Side-chain edits in a nanobody designed against a Kazachstania YCII-related protein

The target is a YCII-related domain-containing protein from the yeast Kazachstania, and the sequence used here may represent a single domain. The site is formed mainly by two helical stretches, with a short piece of strand and nearby loops. The binder is a 120-residue nanobody. All structures and binding effects described here come from computation, not experiment.

Target sequence: MTEWCVVVMDKPGAERKKYGSLHVTGIKPIIKAGILLSGGQINDESNPPKAVGSHLQIRADTKQDVVEMLQNDPFSRYGVWDIDNAIIYRLDCVYRERLDLTL

Starting nanobody: EVQLVESGGGLVQAGGSLRLSCAASGFTVSGNNMYWYRQAPGKEREWVAAIFPGGTIMYADSVKGRFTISRDNSKNTVYLQMNSLKPEDTAVYYCNVWLIIEEVVGEEYWGQGTQVTVSS

The two are predicted to dock like this:
Amino acid sequence: MTEWCVVVMDKPGAERKKYGSLHVTGIKPIIKAGILLSGGQINDESNPPKAVGSHLQIRADTKQDVVEMLQNDPFSRYGVWDIDNAIIYRLDCVYRERLDLTL
Amino acid sequence: EVQLVESGGGLVQAGGSLRLSCAASGFTVSGNNMYWYRQAPGKEREWVAAIFPGGTIMYADSVKGRFTISRDNSKNTVYLQMNSLKPEDTAVYYCNVWLIIEEVVGEEYWGQGTQVTVSS
Repeated sequence: MTEWCVVVMDKPGAERKKYGSLHVTGIKPIIKAGILLSGGQINDESNPPKAVGSHLQIRADTKQDVVEMLQNDPFSRYGVWDIDNAIIYRLDCVYRERLDLTL
Repeated sequence: EVQLVESGGGLVQAGGSLRLSCAASGFTVSGNNMYWYRQAPGKEREWVAAIFPGGTIMYADSVKGRFTISRDNSKNTVYLQMNSLKPEDTAVYYCNVWLIIEEVVGEEYWGQGTQVTVSS
């Protein structure tokens, strides 16, 4: 099964904070499944930093499977993620350290 | 009310087959990510398979090529066809879904489980 690197930016006017808890609870099943291998918030360079998107590393057989997984996330369902402009590419991971999910 | 009811477990010899069913009510299986998990005695519950609304299917490496997840939307049911069973597949098998209950509230649901025992 192939690993995919994802960068998905937020849509203008996205209500990221409103749906954040729903997103975090919704990824727990795919973390438990070993499907979501890494994830985090992308911040801009402002001070303090502002959230502008998400980074994910996902195991899937095809890029289209990755797109479907993104489409099913609350951030897609409620208009946070700009999936049409997501950057998705294969990754041969050489090293990863496991960290517990943080809020 | 949301319910998941597993069935089809039993005792089978190694190399045999079983088909598990997960009958769902209170939501539609076609619109949601559906999962199978299993828990062997003394071990943590582990993921087995997933089926997504658009038809994406994923398997744990330990079952890929032997197990097949599917669904029948008209019966609101998810299946797990288990072939070439091994003693290591002995576990209670659970059906699982995570549902959006309100706009900002999600909840996880589990069935009661069905026992699968694979003897040598």

Residues are numbered sequentially along each chain, with no antibody numbering scheme. One helical stretch of the site runs from target S21 to A33 and the other from D65 to N72, with M1, I35 and R59 to D61 alongside. In the starting model, the binder's CDR2 lies against the second stretch, while CDR1 and CDR3 contact the first. Framework residues also take part. Every edit is to the binder, and each trial is made on and compared with the current lead, initially the starting design.

Trial 1 tests F52L/M58D/I100V, and the predicted result is a large loss in affinity. In the current lead, binder F52 and M58 in CDR2 both touch target M69, M58 also reaches I35 and A60, and binder I100 in CDR3 rests on target L22 and Y78. The variant cannot be placed reliably on the target. Putting a charged aspartate among nonpolar side chains is a plausible cause, but the other two edits also remove hydrophobic bulk, and the effects cannot be separated. The starting design is retained.

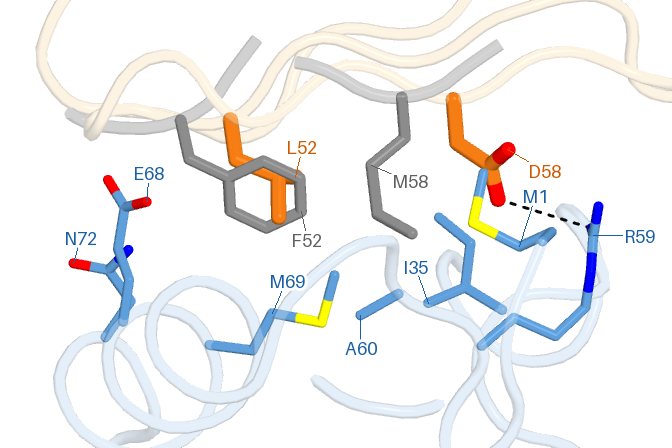
M58D and F52L near target I35, A60 and M69, with old side chains in gray, new ones in orange and target residues in blue. In every panel, a dashed line is a polar contact in that particular model; the discussion ignores those that don't recur across predictions.

In trial 2, with M58L alone, the binder is predicted to hold the target more tightly than the current lead does. Leucine keeps methionine's contacts with target I35, A60 and M69 and adds one with M1. A branched, less flexible hydrophobic side chain probably fits this nonpolar patch more snugly. M58L is carried forward.

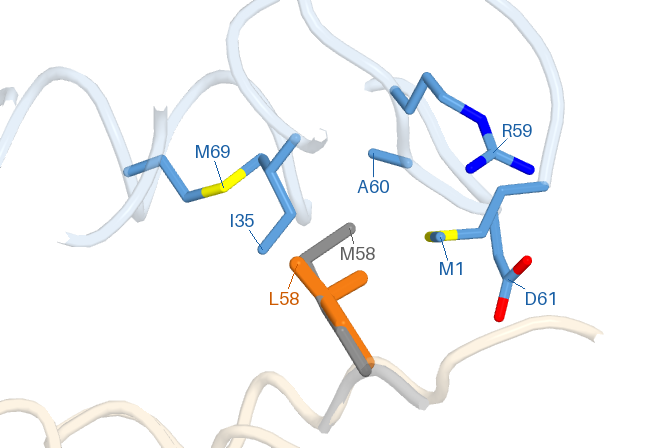
M58L with target M1, I35, A60 and M69.

In trial 3, P53V is expected to improve binding. The CDR2 proline rests against target N72, whereas the valine makes no lasting contact with the target. Elsewhere, binder D61 gains a hydrogen bond to the backbone of target M1, and binder T56 loses one to target D65. The local contacts do not account for the gain, though removing the proline may let the loop settle differently. P53V joins the current lead.

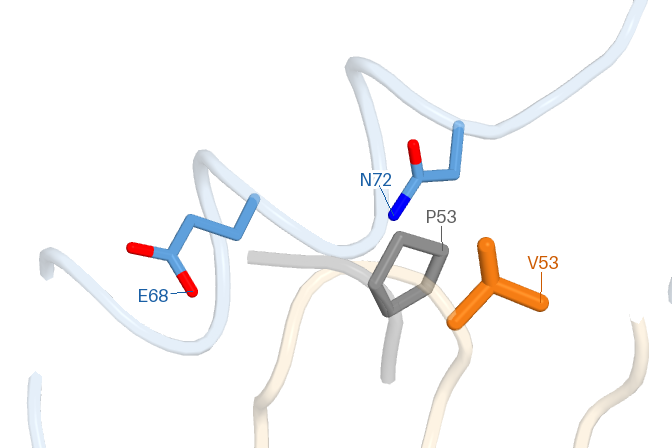
P53V with target E68 and N72.

For V104G/V105S in trial 4, the prediction is a probable gain in affinity. Binder V104 in CDR3, which by this stage lies against target S21, gives way to a glycine whose backbone hydrogen-bonds to target T25. Position 105 only grazes T25 as either valine or serine. Glycine may allow a closer approach of the backbone to the helix, although neither edit is tested alone. Both are carried forward.

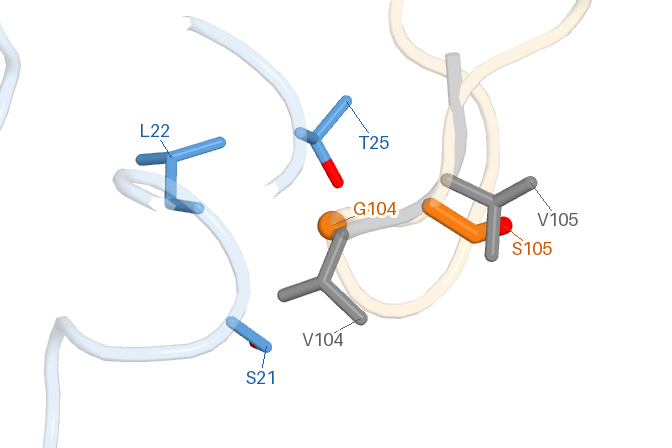
V104G and V105S with target S21, L22 and T25.

After F52W in trial 5, the modelled binder holds the target far more loosely than the current lead does. The phenylalanine contacts target I30 and M69, while the tryptophan keeps M69 but trades I30 for E68. Binder L58 loses its packing against target A60 and M69, and binder Y37 moves its hydrogen bond from the backbone of target A33 to that of P29. New contacts from binder Y37 to target K32 and from binder G54 to target E68 do not compensate. The larger ring appears to fit poorly between the helices and to disturb its neighbours. F52 stays.

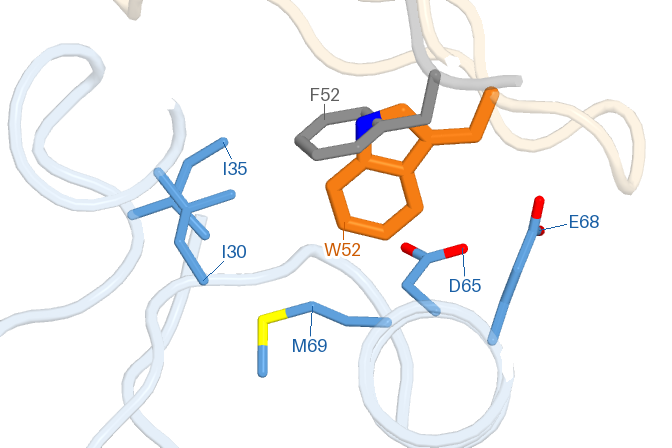
F52W with target I30, I35, E68 and M69.

Trial 6 introduces F52Y/L58F/Y59N, which is expected to weaken binding. Tyrosine at 52 also loses target I30, touching M69 and N72 instead. Phenylalanine at 58 keeps target I35 and M69 but exchanges M1 and A60 for D65. Position 59 is at the margin of target M1 before and after, and binder N33 gains a hydrogen bond to target N72. Both enlarged side chains shift from nonpolar toward polar partners, which suggests that the patch has little spare room. None of the edits is kept.

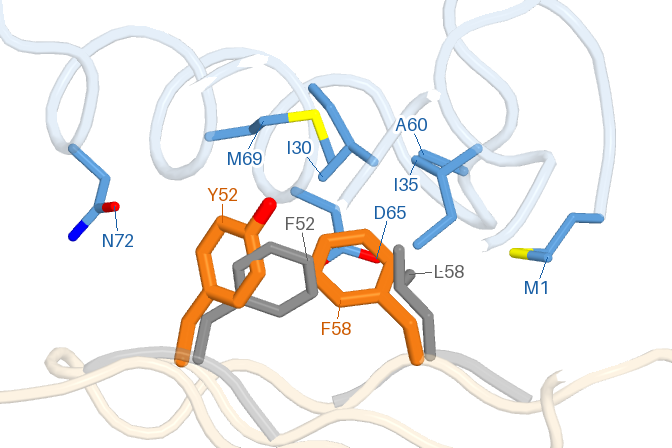
L58F and F52Y with target I30, I35, A60, D65, M69 and N72.

The likely effect of T56Y in trial 7 is a loss in predicted affinity. The CDR2 threonine packs against target D65 and hydrogen-bonds to E68. Tyrosine gives up that bond and lies across D65, E68 and M69. Binder N33 again bonds to target N72, but binder F52 loses target M69 and binder L58 loses target A60. The bulky ring seems to make its own contacts at the expense of the adjacent hydrophobic packing. The current lead is unchanged.

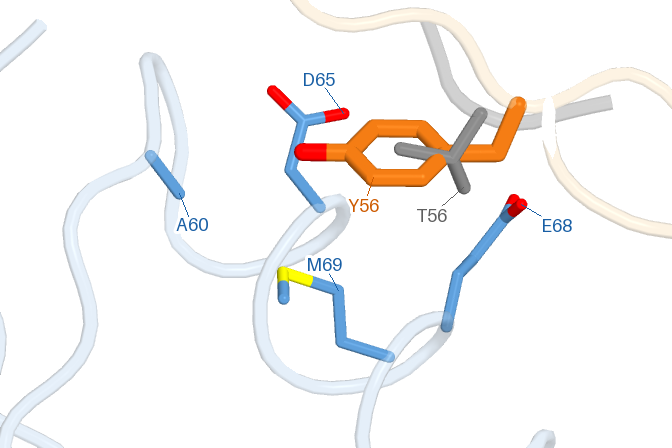
T56Y with target A60, D65, E68 and M69.

With S105N in trial 8, the binder is predicted to hold the target about as tightly as the current lead does. Serine and asparagine both merely brush target T25, so the exchange of one small polar side chain for another has little to act on. S105 is retained.

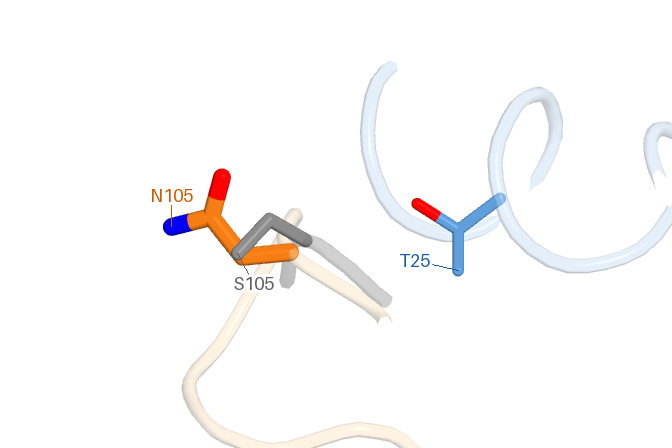
S105N with target T25.

In trial 9, N33S/L58Q/S105T is expected to reduce affinity. Position 33 in CDR1 has no persistent target contact with either residue, and position 105 remains at the fringe of target T25. The clear change is at 58, where glutamine hydrogen-bonds to the backbone of target R59 and keeps A60 but loses M1, I35 and M69. One polar bond is probably a poor exchange for that nonpolar packing, though the edit is not isolated. The variant is set aside.

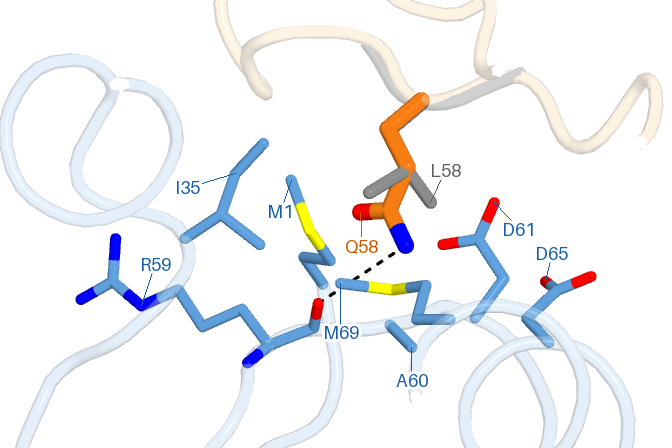
L58Q with target M1, I35, R59, A60 and M69.

The prediction for F52G/L58I/Y59G in trial 10 is a large drop in affinity. No dependable bound arrangement emerges, so the new contacts are unknown. Glycine at 52 removes the ring that sits on target I30 and M69, and isoleucine at 58 moves the branch point of the side chain covering target M1, I35, A60 and M69. Binder Y59 has little target contact to lose, but a glycine there could loosen the binder's own structure. Any of these may contribute, and the current lead stands.

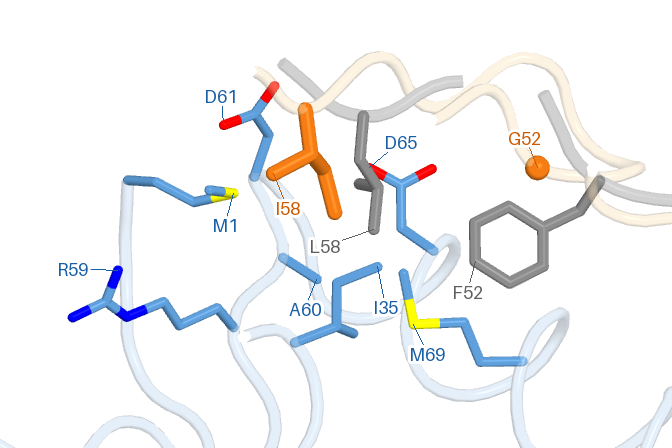
L58I and F52G with target M1, I35, A60 and M69.

After N33D/T56V/I101S in trial 11, the binder is computed to hold the target more tightly than the current lead does. Valine at 56 gives up the hydrogen bond to target E68 and packs against D65, E68 and M69. These are the residues that tyrosine reached in trial 7, but valine is close to threonine in size and may extend the hydrophobic cluster without crowding it. Position 33 still lacks a stable target contact, and the new S101 in CDR3 just brushes target L22. Position 56 offers the most direct explanation, but the gain belongs to the set, and all three edits are carried forward.

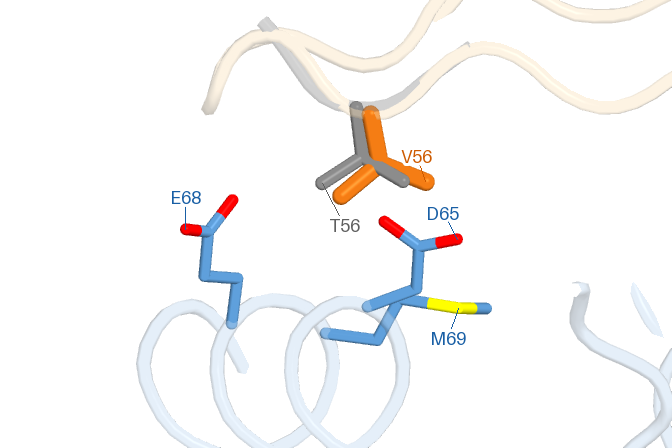
T56V with target D65, E68 and M69.

Trial 12 makes V56A/I100T/G104V, which is expected to weaken binding. Alanine at 56 keeps target D65 and forms a backbone hydrogen bond to E68, but no longer packs against E68 or M69. Binder I100, now resting on target T25, becomes a threonine that scarcely reaches it. Restoring valine at 104 removes the backbone hydrogen bond to T25 and supplies no lasting contact in return. Each edit gives something up, so the loss cannot be assigned to one. The current lead is kept.

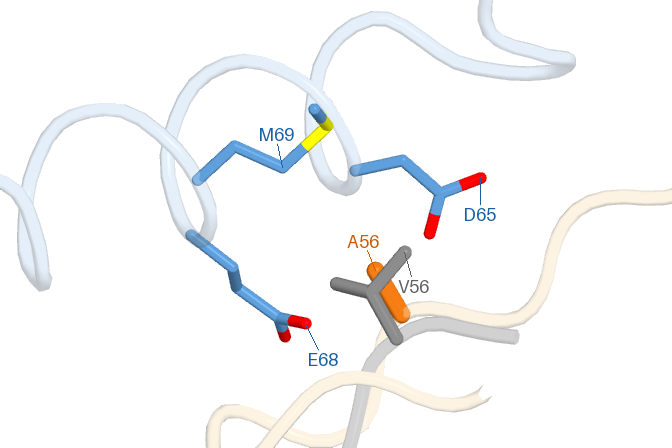
V56A with target D65, E68 and M69.

For I100V/S101D in trial 13, the prediction is probably no real difference in affinity. Valine at 100 preserves the packing against target T25, and aspartate at 101 loses only a glancing contact with target L22. A slightly smaller hydrophobic residue thus appears sufficient at 100, which suggests that I100V was not the main problem in trial 1, although the contacts there were different. Neither edit is adopted.

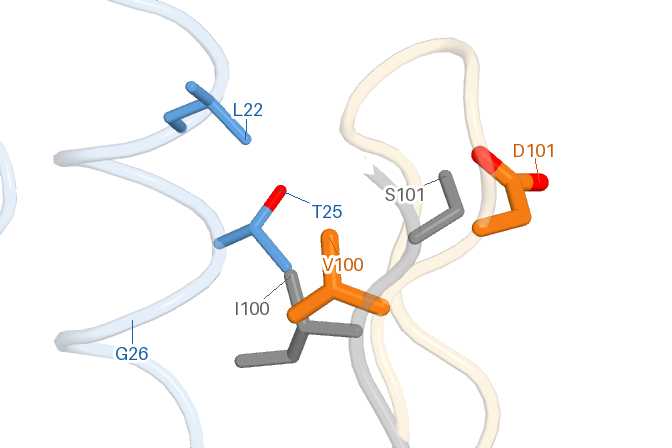
I100V and S101D with target L22, T25 and G26.

With F52D/I57V/E108A in trial 14, the binder is predicted to hold the target far more loosely than the current lead does. The variant has no credible docked position. In the current lead, binder F52 contacts target I30, I35 and M69, a setting poorly suited to a charged aspartate. Alanine at 108 in CDR3 cannot form the glutamate's salt bridge with target K32, while binder I57 lies only at the edge of target D61. The edits at 52 and 108 are the likelier causes, and all three are discarded.

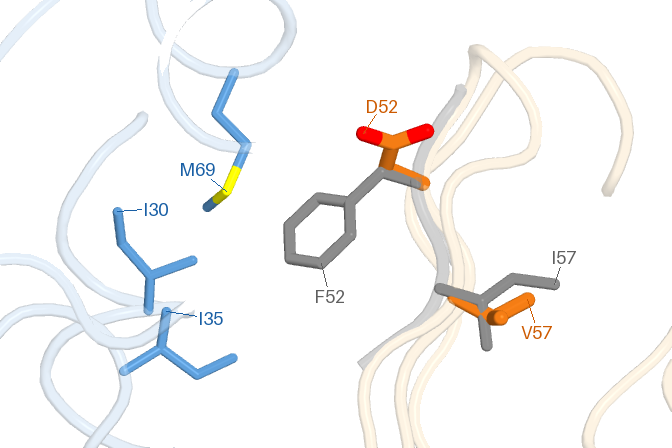
F52D and I57V, with the variant overlaid on the earlier design's pose, beside target I30, I35 and M69.

In trial 15, W98L is expected to weaken binding greatly. The CDR3 tryptophan packs against target K28 and P29. With leucine, the binder adopts a different pose, and position 98 lies against target S21, L22 and T25 instead. The broad, flat ring probably helps to fix the binder's position along this helix in a way that leucine cannot. W98 is retained.

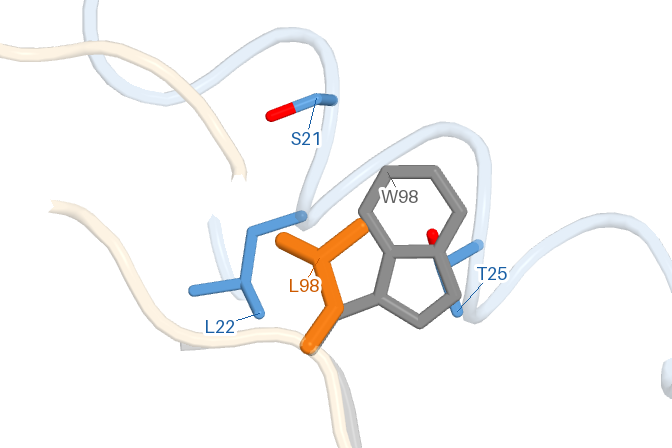
W98L, with the earlier binder overlaid on the variant's pose, beside target S21, L22 and T25.

The reading for S101T in trial 16 is that predicted affinity is essentially unchanged. Both side chains make only marginal contact with target L22, so the added methyl group appears to find nothing useful to pack against. S101 stays.

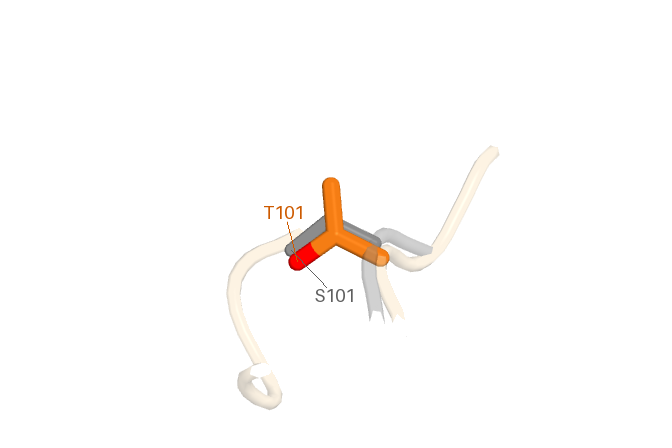
S101T, with no target residue near enough to be drawn.

The best design overall is the one from trial 11, which carries N33D/P53V/T56V/M58L/I101S/V104G/V105S. It is predicted to bind far better than the starting design, and its interface is modelled with confidence.

Final nanobody: EVQLVESGGGLVQAGGSLRLSCAASGFTVSGNDMYWYRQAPGKEREWVAAIFVGGVILYADSVKGRFTISRDNSKNTVYLQMNSLKPEDTAVYYCNVWLISEEGSGEEYWGQGTQVTVSS

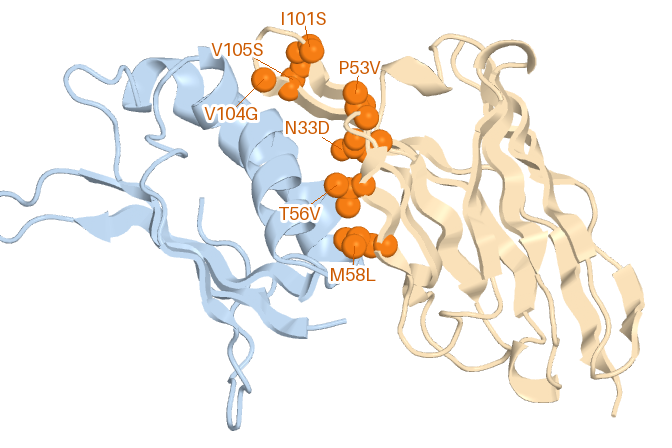
The whole final complex, with the target in pale blue, the binder in pale orange and side chains that differ from the start as orange spheres.

The predictions favor a closely fitted hydrophobic cluster in CDR2, facing target M1, I30, I35, A60 and M69. Phenylalanine is preferred at binder position 52, where every variant with a replacement fares worse, although only tryptophan is tested alone. Leucine outperforms methionine at 58, and charged, polar, aromatic or beta-branched residues there occur only in poorer combinations. At 56, a compact valine belongs to the best design, while tyrosine appears too large and alanine may be too small. Valine is favored over proline at 53 despite having no steady target contact.

Along the other helix, the predictions favor tryptophan at binder position 98 against target K28 and P29, isoleucine or valine at 100 against T25, and glycine at 104 with its backbone bonded to T25. Binder E108 pairs with target K32, though its contribution is not isolated. Binder Y35, Y37 and W47 cover the area around target P29, A33 and I35, and binder D61 and K64 form salt bridges with target R59 and D61 respectively, but none of these five is varied. Positions 101 and 105 tolerate the small polar substitutions tried. The changes to avoid, on these predictions, are extra bulk, charge or cavities in the CDR2 cluster, and loss of the large ring at 98.